Designing a nanobody against barrier-to-autointegration factor

The target is barrier-to-autointegration factor, a small DNA-binding protein, here in a vertebrate form. The site is a largely helical surface with exposed hydrophobic side chains, bordered by loops and charged residues. All structures and outcomes described here are predictions from a structural model and have not been checked by experiment.

Target sequence: MTTSQKHQDFVAEPIGDKSLGTLVGIGDVLGRKLEDKGFDKAYVVLGQFLVLKDLFREWLKDTCGANAKQSRDCYGCLKEWCDAFL

Starting nanobody sequence: ELQLVESGGGLVQAGGSLTVSCAASGRTDSLLASGWSRQAPGKERELVAGITRNGYANYADTVKGRFTISRDNAKNTLYLQMNSLKPEDTAMYYCAATVRVDGYYIRLYWGQGTQVTVSG

In silico complex, binder last:
């Protein structure tokens, strides 16, 4: 029925310099793996999402090891953010 | 401002190869990701391949093993090498890229497209 508070917080405002940890499904472990590969802010990941679209979840799995739930949640918050702000 | 200009399209026989290029100018130092999409007559535009600023590539299932995306950072040019072409690859091919604008906004830019026609 409702999305998580983390999801609602993420989609409520412009992207700015939001940290990776604001992305739904991205915790400390996945965030650190993304940072190791040069993806250190939510806006960098948003840029990937906008280009990759349906390929985004596979990229996330390959890059930081996200499982199905984590990749779906991250995709969902980015998609909703884009629908609201783009 | 980012500008994207595609080139290299043309007519090719089935089984043949073709490389399309996308020259980027303007805000190329703010690029986050780039890629190729295509639109066949009567169909919606679909993603073909994407590449990260660190060089990690992803492909749609329909082109895996046949197409290779790459980027020459010195020339600010994105490439799509297309091998083993099939008539169903016939489409207008569009370059896309995202950039960070003004520190707080992300914008997606598209080129005007280059036509690839596979006969056969």
């Amino acid at each position: 029925m409702t999305t998580s508070q983390k999801h609602q917080d993420f989609v409520a405002e412009p992207i700015g310099d939001k940290s990776l940890g604001t992305l739904v499904g991205i915790g400390d472990v996945l965030g650190r793996k993304l940072e190791d590969k040069g993806f250190d802010k939510a806006y960098v990941v948003l840029g990937q999402f906008l280009v990759l679209k349906d390929l985004f979840r596979e990229w996330l799995k390959d890059t930081c090891g996200a499982n199905a739930k984590q990749s779906r949640d991250c995709y969902g918050c980015l998609k909703e953010w884009c629908d609201a702000f783009l | 401002e980012l500008q994207l200009v595609e080139s290299g399209g043309g007519l090719v026989q089935a089984g043949g190869s073709l490389t399309v290029s996308c020259a980027a100018s303007g805000r190329t130092d703010s690029l986050l990701a780039s890629g190729w999409s295509r639109q066949a007559p009567g169909k919606e535009r679909e993603l073909v391949a994407g590449i990260t600023r660190n060089g990690y590539a992803n492909y749609a299932d329909t082109v895996k093993g046949r197409f290779t995306i790459s980027r020459d950072n010195a020339k600010n040019t994105l490439y799509l090498q297309m091998n083993s072409l099939k008539p169903e690859d016939t489409a207008m091919y569009y370059c896309a890229a995202t950039v960070r604008v003004d520190g707080y906004y992300i914008r997606l830019y598209w080129g005007q497209g280059t036509q690839v026609t596979v006969s056969g």

Numbering runs sequentially along each chain, without an antibody scheme. At the start, the binder's CDR1 and CDR3 loops cover the target helix from Tyr43 to Val51, while CDR2 reaches target Phe39 and Trp59. Every swap is made in the binder, on the best design so far, called the baseline.

The first design changes threonine 52 to serine and threonine 98 to serine. Thr52 rests against target Phe39, Gln48 and Trp59, while Thr98 hydrogen-bonds to the target's Gly47 backbone and touches Leu50 and Val51. Our model suggests that the pair enhances recognition, and it becomes the baseline. Ser52 still meets Phe39, and Ser98 keeps the hydrogen bond but leaves Val51. Contacts are lost, so they do not explain the gain, though smaller side chains may let the loops settle more comfortably.

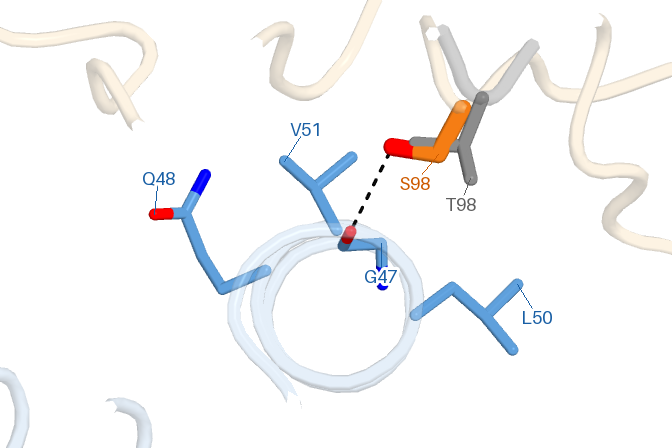
Threonine 98 to serine, with the old side chain in gray, the new one in orange, and target Gly47, Gln48, Leu50 and Val51 in blue. Each close-up shows one of several predicted models, with close polar atoms joined by dashes; only those that persist from model to model count as bonds in the text.

Next come asparagine 54 to valine and isoleucine 106 to leucine. Asn54 grazes target Lys37 and Phe39, and Ile106 lies on target Tyr43, Leu46 and Leu50. For predicted binding, the swaps are about neutral, and the baseline stays. Val54 settles against Phe39 while Leu106 loses Tyr43, so a gain and a loss may cancel.

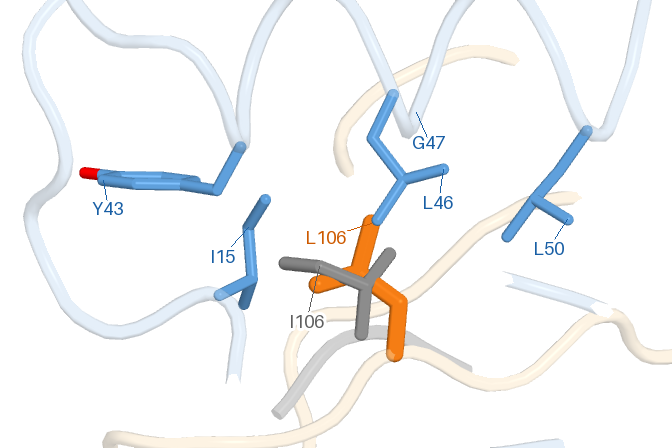
Isoleucine 106 to leucine, beside target Tyr43, Leu46 and Leu50.

Alanine 33 to phenylalanine is paired with isoleucine 106 to valine. Ala33 sits against target Gln48 and Val51, and Ile106 against the patch around target Leu46. Basically, the pair pushes predicted binding far downward and is dropped. The model finds no reliable placement for this binder. A ring probably cannot fit where alanine meets the helix, although this design does not separate the swaps.

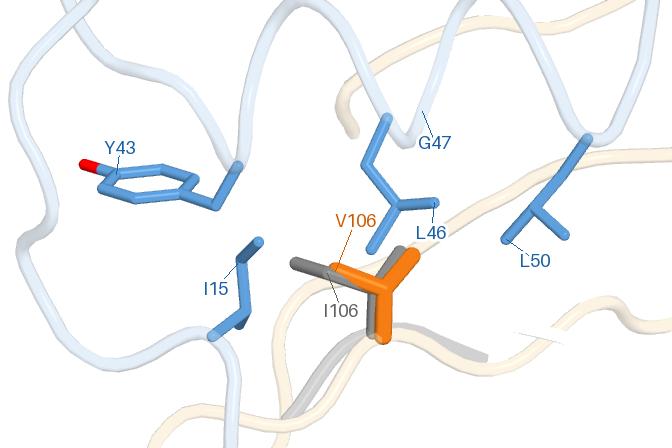
Isoleucine 106 to valine, beside target Tyr43, Leu46 and Leu50.

Another design changes tyrosine 104 to isoleucine and tyrosine 105 to isoleucine. Tyr104 skims the target loop from Pro14 to Gly16, and Tyr105 leans on target Leu86. Following these swaps, the target is expected to be bound about as well as by the baseline, which stays. Ile104 only brushes target Ile15, and Ile105 has no lasting contact, suggesting that neither ring is essential.

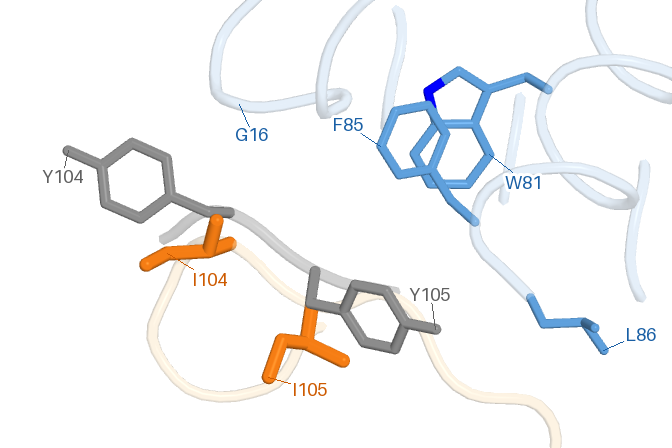
Tyrosines 104 and 105 to isoleucine, with target Gly16, Trp81, Phe85 and Leu86.

Glycine 35 to methionine comes with leucine 108 to tyrosine. Gly35 just reaches target Val51, and Leu108 rests on target Leu50. Our model suggests that the pair severely hinders recognition, and it is discarded. No dependable bound arrangement emerges. Both swaps add bulk near the same helix, so either could crowd it.

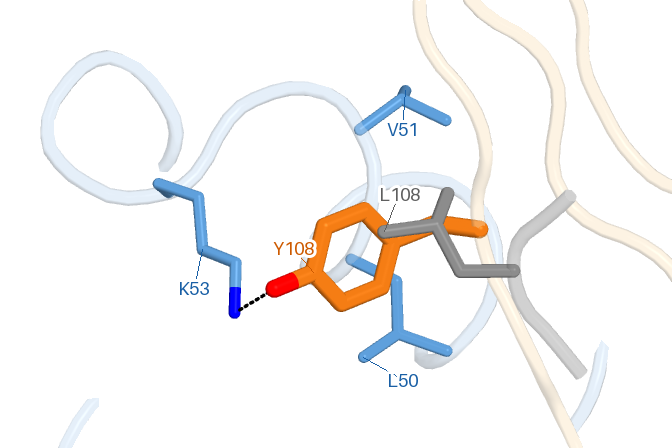
Leucine 108 to tyrosine, near target Leu50, Val51 and Lys53.

In CDR2, glycine 50 to tyrosine joins asparagine 58 to tyrosine. Gly50 lightly touches target Leu52, and Asn58 lies against target Trp59. For predicted binding, the combination is detrimental and is not kept. Tyr50 hydrogen-bonds to target Gln48 and meets Val51, Leu52 and Trp59, while Tyr58 stays on Trp59. The added contacts do not explain the loss, though accommodating both rings may strain the fit.

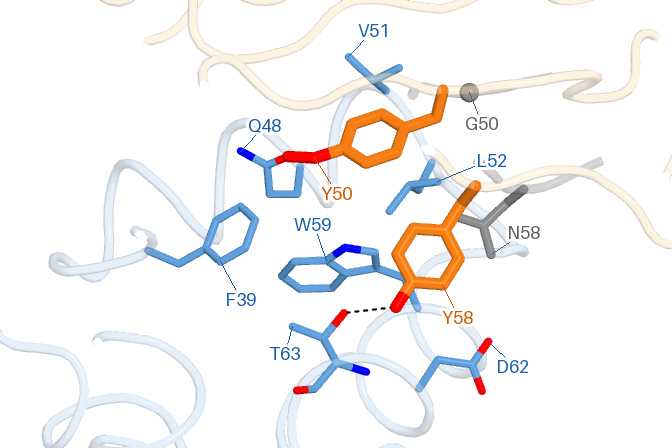
Glycine 50 and asparagine 58 to tyrosine, with target Gln48, Val51, Leu52 and Trp59.

The next swaps are leucine 32 to serine and tyrosine 59 to phenylalanine. Leu32 covers target Tyr43 and Gly47, whereas binder Tyr59 hardly reaches target Leu55. The pair pushes modelled binding downward, so the baseline stands. Ser32 only skims the helix, Phe59 remains marginal, and binder Arg100 loses a hydrogen bond to the target's Gly16 backbone. Serine is probably too small and polar to cover the surface that Gly47 leaves exposed.

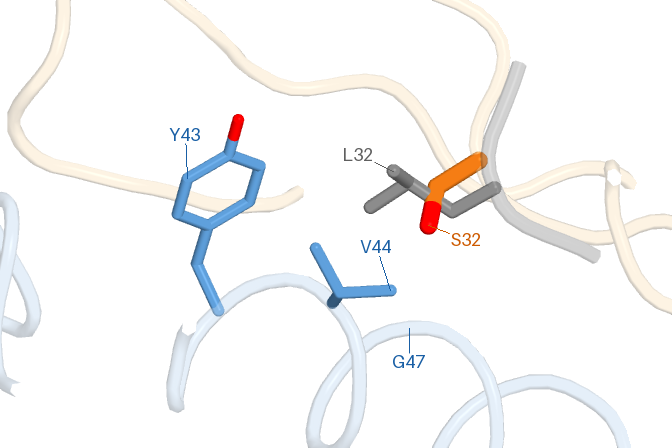
Leucine 32 to serine, beside target Tyr43, Val44 and Gly47.

Tyrosine 104 to phenylalanine removes the hydroxyl from a ring that brushes target Pro14, Ile15 and Gly16. Following this swap, predicted binding roughly matches the baseline, which is retained. Phe104 stays loosely beside Ile15 and Gly16, so the hydroxyl appears to contribute little here.

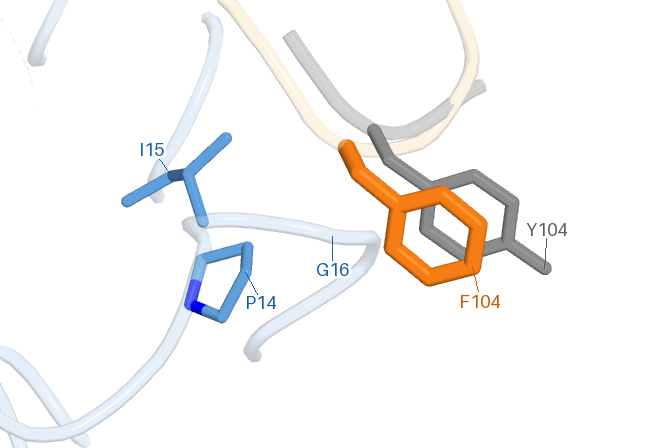
Tyrosine 104 to phenylalanine, beside target Pro14, Ile15 and Gly16.

Asparagine 54 to histidine alters a residue in faint contact with target Lys37 and Phe39. Our model suggests that the swap does not appreciably affect recognition, and it is not carried forward. His54 hydrogen-bonds to the Lys37 backbone and touches target Gly38. That bond may merely replace one with water.

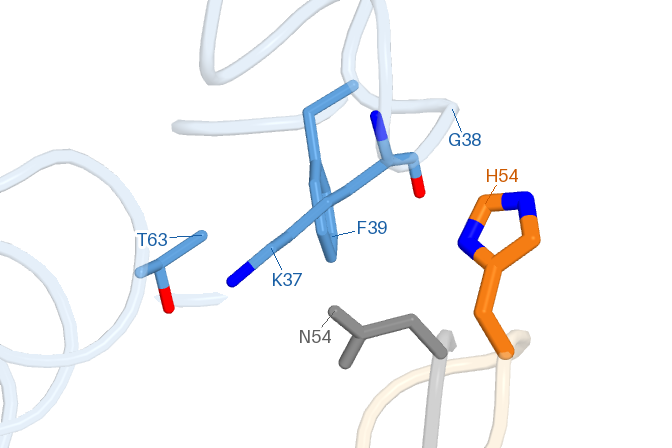
Asparagine 54 to histidine, near target Lys37, Gly38 and Phe39.

Asparagine 58 to phenylalanine is combined with serine 98 to leucine. Asn58 touches target Trp59, while Ser98 hydrogen-bonds to the target's Gly47 backbone and meets Leu50. For predicted binding, the pair is strongly detrimental and is dropped. The binder cannot be placed with any certainty. Leucine lacks the bonding hydroxyl and adds bulk against the helix, a plausible cause, although Phe58 may share the blame.

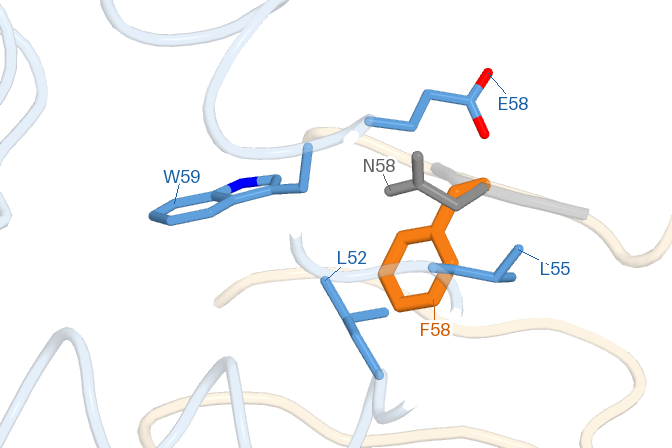
Asparagine 58 to phenylalanine, laid onto the earlier design's pose, with target Leu52, Leu55, Glu58 and Trp59.

Another design makes the swaps leucine 32 to aspartate and asparagine 54 to serine. Leu32 lies over target Tyr43 and Gly47, and Asn54 grazes target Lys37 and Phe39. Basically, the pair pushes computed binding downward, and the baseline stays. Ser54 hydrogen-bonds to the Lys37 backbone, but Asp32 makes only glancing contact with the helix. Replacing hydrophobic cover with a charge is the likelier cost.

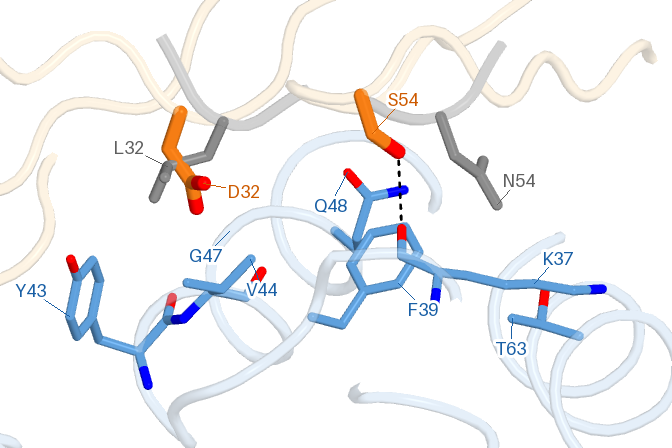
Leucine 32 to aspartate and asparagine 54 to serine, with target Lys37, Phe39, Tyr43 and Gly47.

Isoleucine 106 to valine now comes alone, shortening the side chain on target Tyr43, Leu46 and Leu50. Following this swap, the target is predicted to be bound better, and the design becomes the baseline. Val106 keeps the same partners, while binder Ser98 leaves Leu50 and binder Arg100 loses its bond to target Gly16. The contacts offer no clear explanation, but valine may fit more easily than isoleucine or leucine. The result also points to Phe33 as the problem in the earlier pairing.

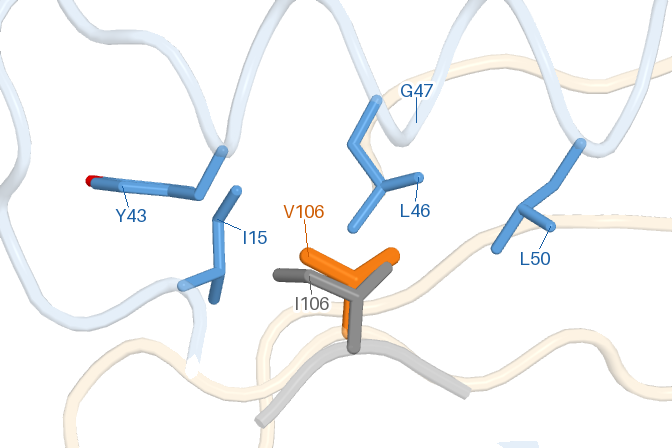
Isoleucine 106 to valine, with target Ile15, Tyr43, Leu46 and Leu50.

Next are asparagine 58 to methionine and tyrosine 104 to asparagine. In this baseline, Asn58 touches target Trp59, and Tyr104 rests on target Gly16 and Asp17. Our model suggests that the pair enhances recognition, and both swaps enter the baseline. Met58 spreads across target Leu52, Leu55, Glu58 and Trp59, where its flexible, nonpolar chain seems well suited. Asn104 hydrogen-bonds to Asp17 and the Gly16 backbone and touches target Tyr43. Binder Leu32 and Arg53 also gain backbone hydrogen bonds to target Gln48, and Arg53 replaces Ser52 against target Phe39.

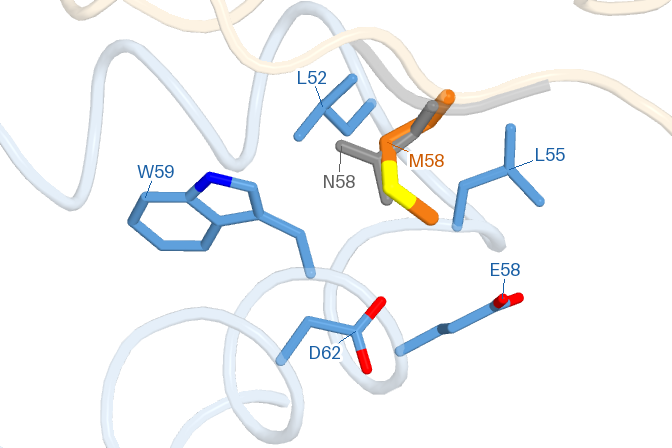
Asparagine 58 to methionine, among target Leu52, Leu55, Glu58 and Trp59.

Leucine 32 to isoleucine accompanies tyrosine 59 to arginine. Leu32 covers target Tyr43 and Gly47 and bonds through its backbone to Gln48, while binder Tyr59 skims target Leu55. For predicted binding, the pair is detrimental and is set aside. Ile32 adds target Val44 but loses the Gln48 bond, and Arg59 stays peripheral. Binder Arg53 and Tyr56 lose their bonds to target Gln48 and Asp62, respectively, although other bonds form. Isoleucine's branch near the backbone may shift how the loops sit.

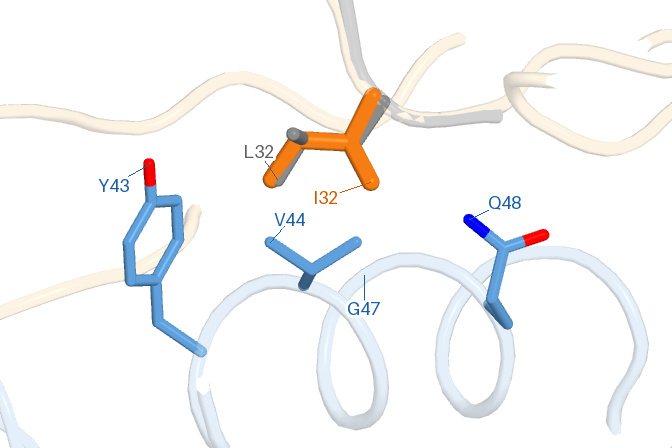
Leucine 32 to isoleucine, beside target Tyr43, Val44, Gly47 and Gln48.

Asparagine 104 to tyrosine restores the original ring in place of a residue that hydrogen-bonds to target Gly16 and Asp17. Basically, predicted binding moves neither way, and Asn104 stays. Tyr104 touches target Gly16, Asp17 and Tyr43 without those bonds, and binder Lys64 gains a salt bridge to target Glu58. Since the reversal costs little, Met58 probably supplies most of the gain from its pairing with Asn104.

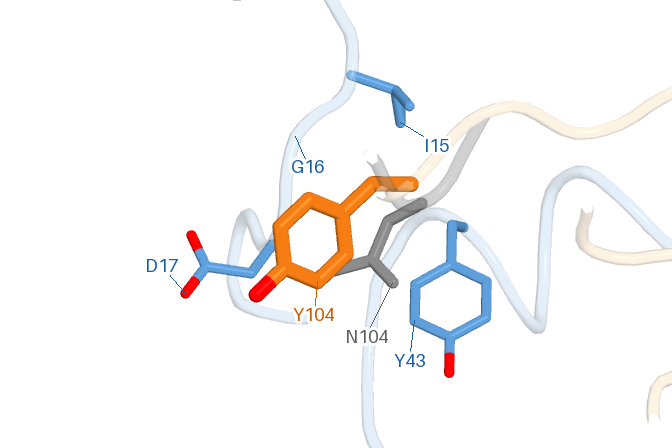
Asparagine 104 to tyrosine, near target Gly16, Asp17 and Tyr43.

Serine 34 to tyrosine comes with methionine 58 to tyrosine. Ser34 grazes target Val51, and Met58 spans target Leu52, Leu55, Glu58 and Trp59. Following these swaps, the target is expected to be bound worse than by the baseline, which stands. Tyr34 gains no real contact, Tyr58 hydrogen-bonds to target Asp62 but leaves Leu52, and binder Leu32 loses its bond to target Gln48. A rigid ring may follow this surface less well than methionine, though Tyr34 could also contribute.

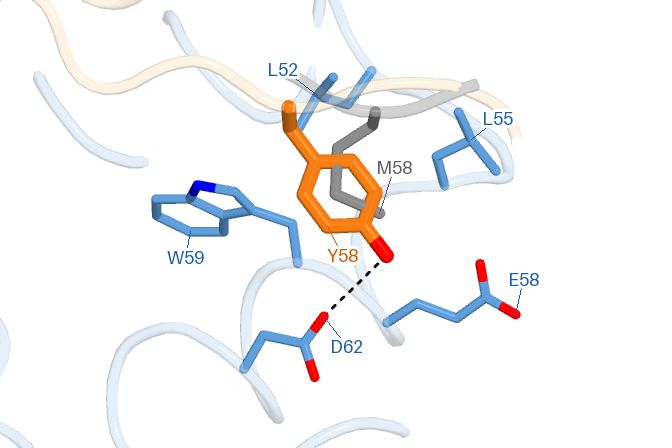
Methionine 58 to tyrosine, with target Leu52, Leu55, Trp59 and Asp62.

Another design changes tyrosine 56 to isoleucine and tyrosine 59 to leucine. Tyr56 lies on target Trp59 and hydrogen-bonds to Asp62, while binder Tyr59 brushes target Leu55. Our model suggests that recognition is essentially unaffected, and the baseline stays. Ile56 keeps only Trp59, Leu59 remains marginal, and binder Lys64 pairs with target Glu58. The Asp62 bond appears dispensable.

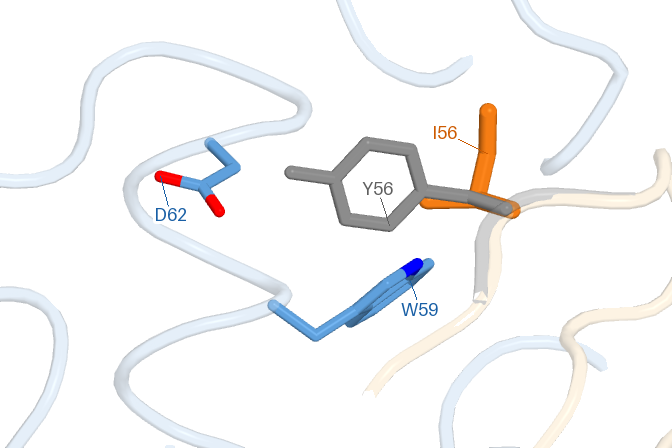
Tyrosine 56 to isoleucine, beside target Trp59 and Asp62.

Arginine 53 to threonine is paired with serine 98 to threonine. Arg53 lies along target Phe39 and Val44 and bonds through its backbone to Gln48, while Ser98 bonds to target Gly47. For predicted binding, the pair is detrimental and is not kept. Thr53 adds a side-chain bond to Gln48 but gives up Phe39 and Val44. Thr98 regains target Leu50 and Val51, yet binder Leu32 loses its Gln48 bond and Met58 leaves target Leu52. Lost cover at 53 or crowding at 98 could be responsible.

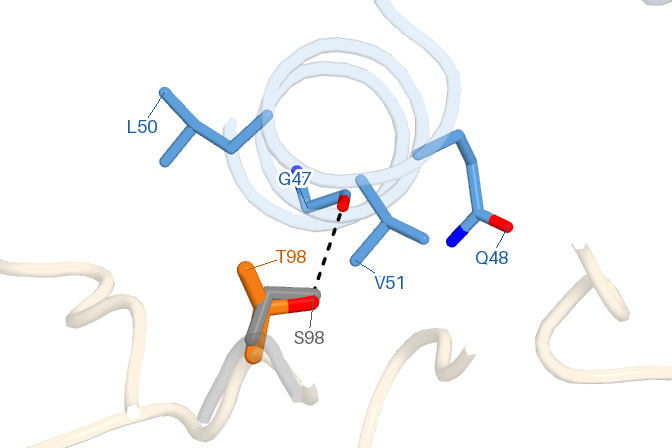
Serine 98 to threonine, beside target Gly47, Gln48, Leu50 and Val51.

Tyrosine 59 to arginine comes with leucine 108 to glutamate. Binder Tyr59 just reaches target Leu55, and Leu108 rests on target Leu50. Basically, the pair leaves modelled binding about level, and the baseline stays. Glu108 trades Leu50 for a salt bridge with target Lys53, possibly an even exchange, and binder Met58 slips off target Leu52. Arg59 still hardly engages. Its apparent tolerance here suggests that Ile32 causes the loss in their earlier pairing.

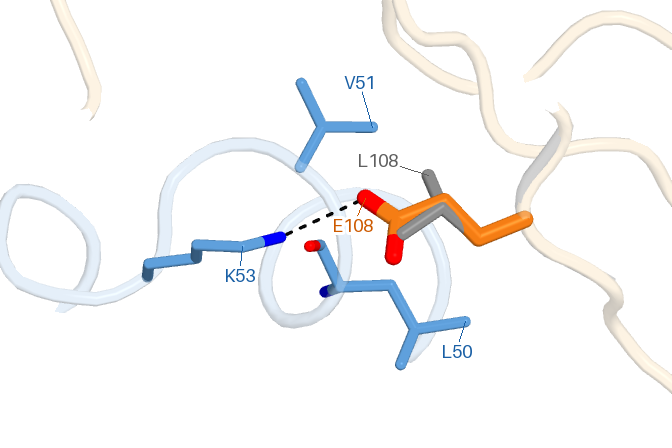
Leucine 108 to glutamate, near target Leu50, Val51 and Lys53.

The best design overall carries threonine 52 to serine, asparagine 58 to methionine, threonine 98 to serine, tyrosine 104 to asparagine and isoleucine 106 to valine. It is predicted to be far better than the start, with moderate confidence in the modelled interface.

Final sequence: ELQLVESGGGLVQAGGSLTVSCAASGRTDSLLASGWSRQAPGKERELVAGISRNGYAMYADTVKGRFTISRDNAKNTLYLQMNSLKPEDTAMYYCAASVRVDGNYVRLYWGQGTQVTVSG

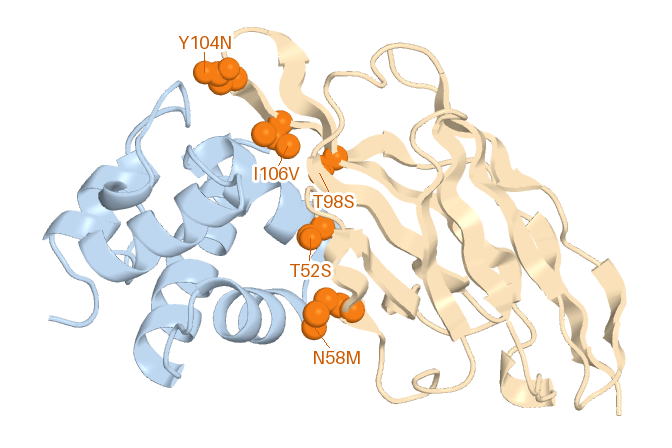
The whole final complex, with the target in pale blue, the binder in pale orange and the side chains that differ from the start as orange spheres.

The predictions favor a binder that fits closely around the target helix at Gly47 and covers the hydrophobic surface on either side. The best-supported choices are a compact valine at binder position 106, against target Tyr43, Leu46 and Leu50, and a flexible methionine at 58, across target Leu52, Leu55 and Trp59. Paired swaps also point to leucine at 32, alanine at 33, serines at 52 and 98, and a long side chain such as arginine at 53, with hydrogen bonds to target Gly47 and Gln48 preserved. Binder positions 54, 56, 59, 104 and 105 appear more forgiving, and extra hydrogen bonds at the edge bring little predicted benefit.

The predictions argue against small or charged residues at binder position 32, aromatic rings at 58, and added bulk at the small residues facing the helix, namely 33, 35, 50 and 98, although each of these warnings rests on paired swaps. On this target, they favor side chains that fit the available space over those that simply touch more of it.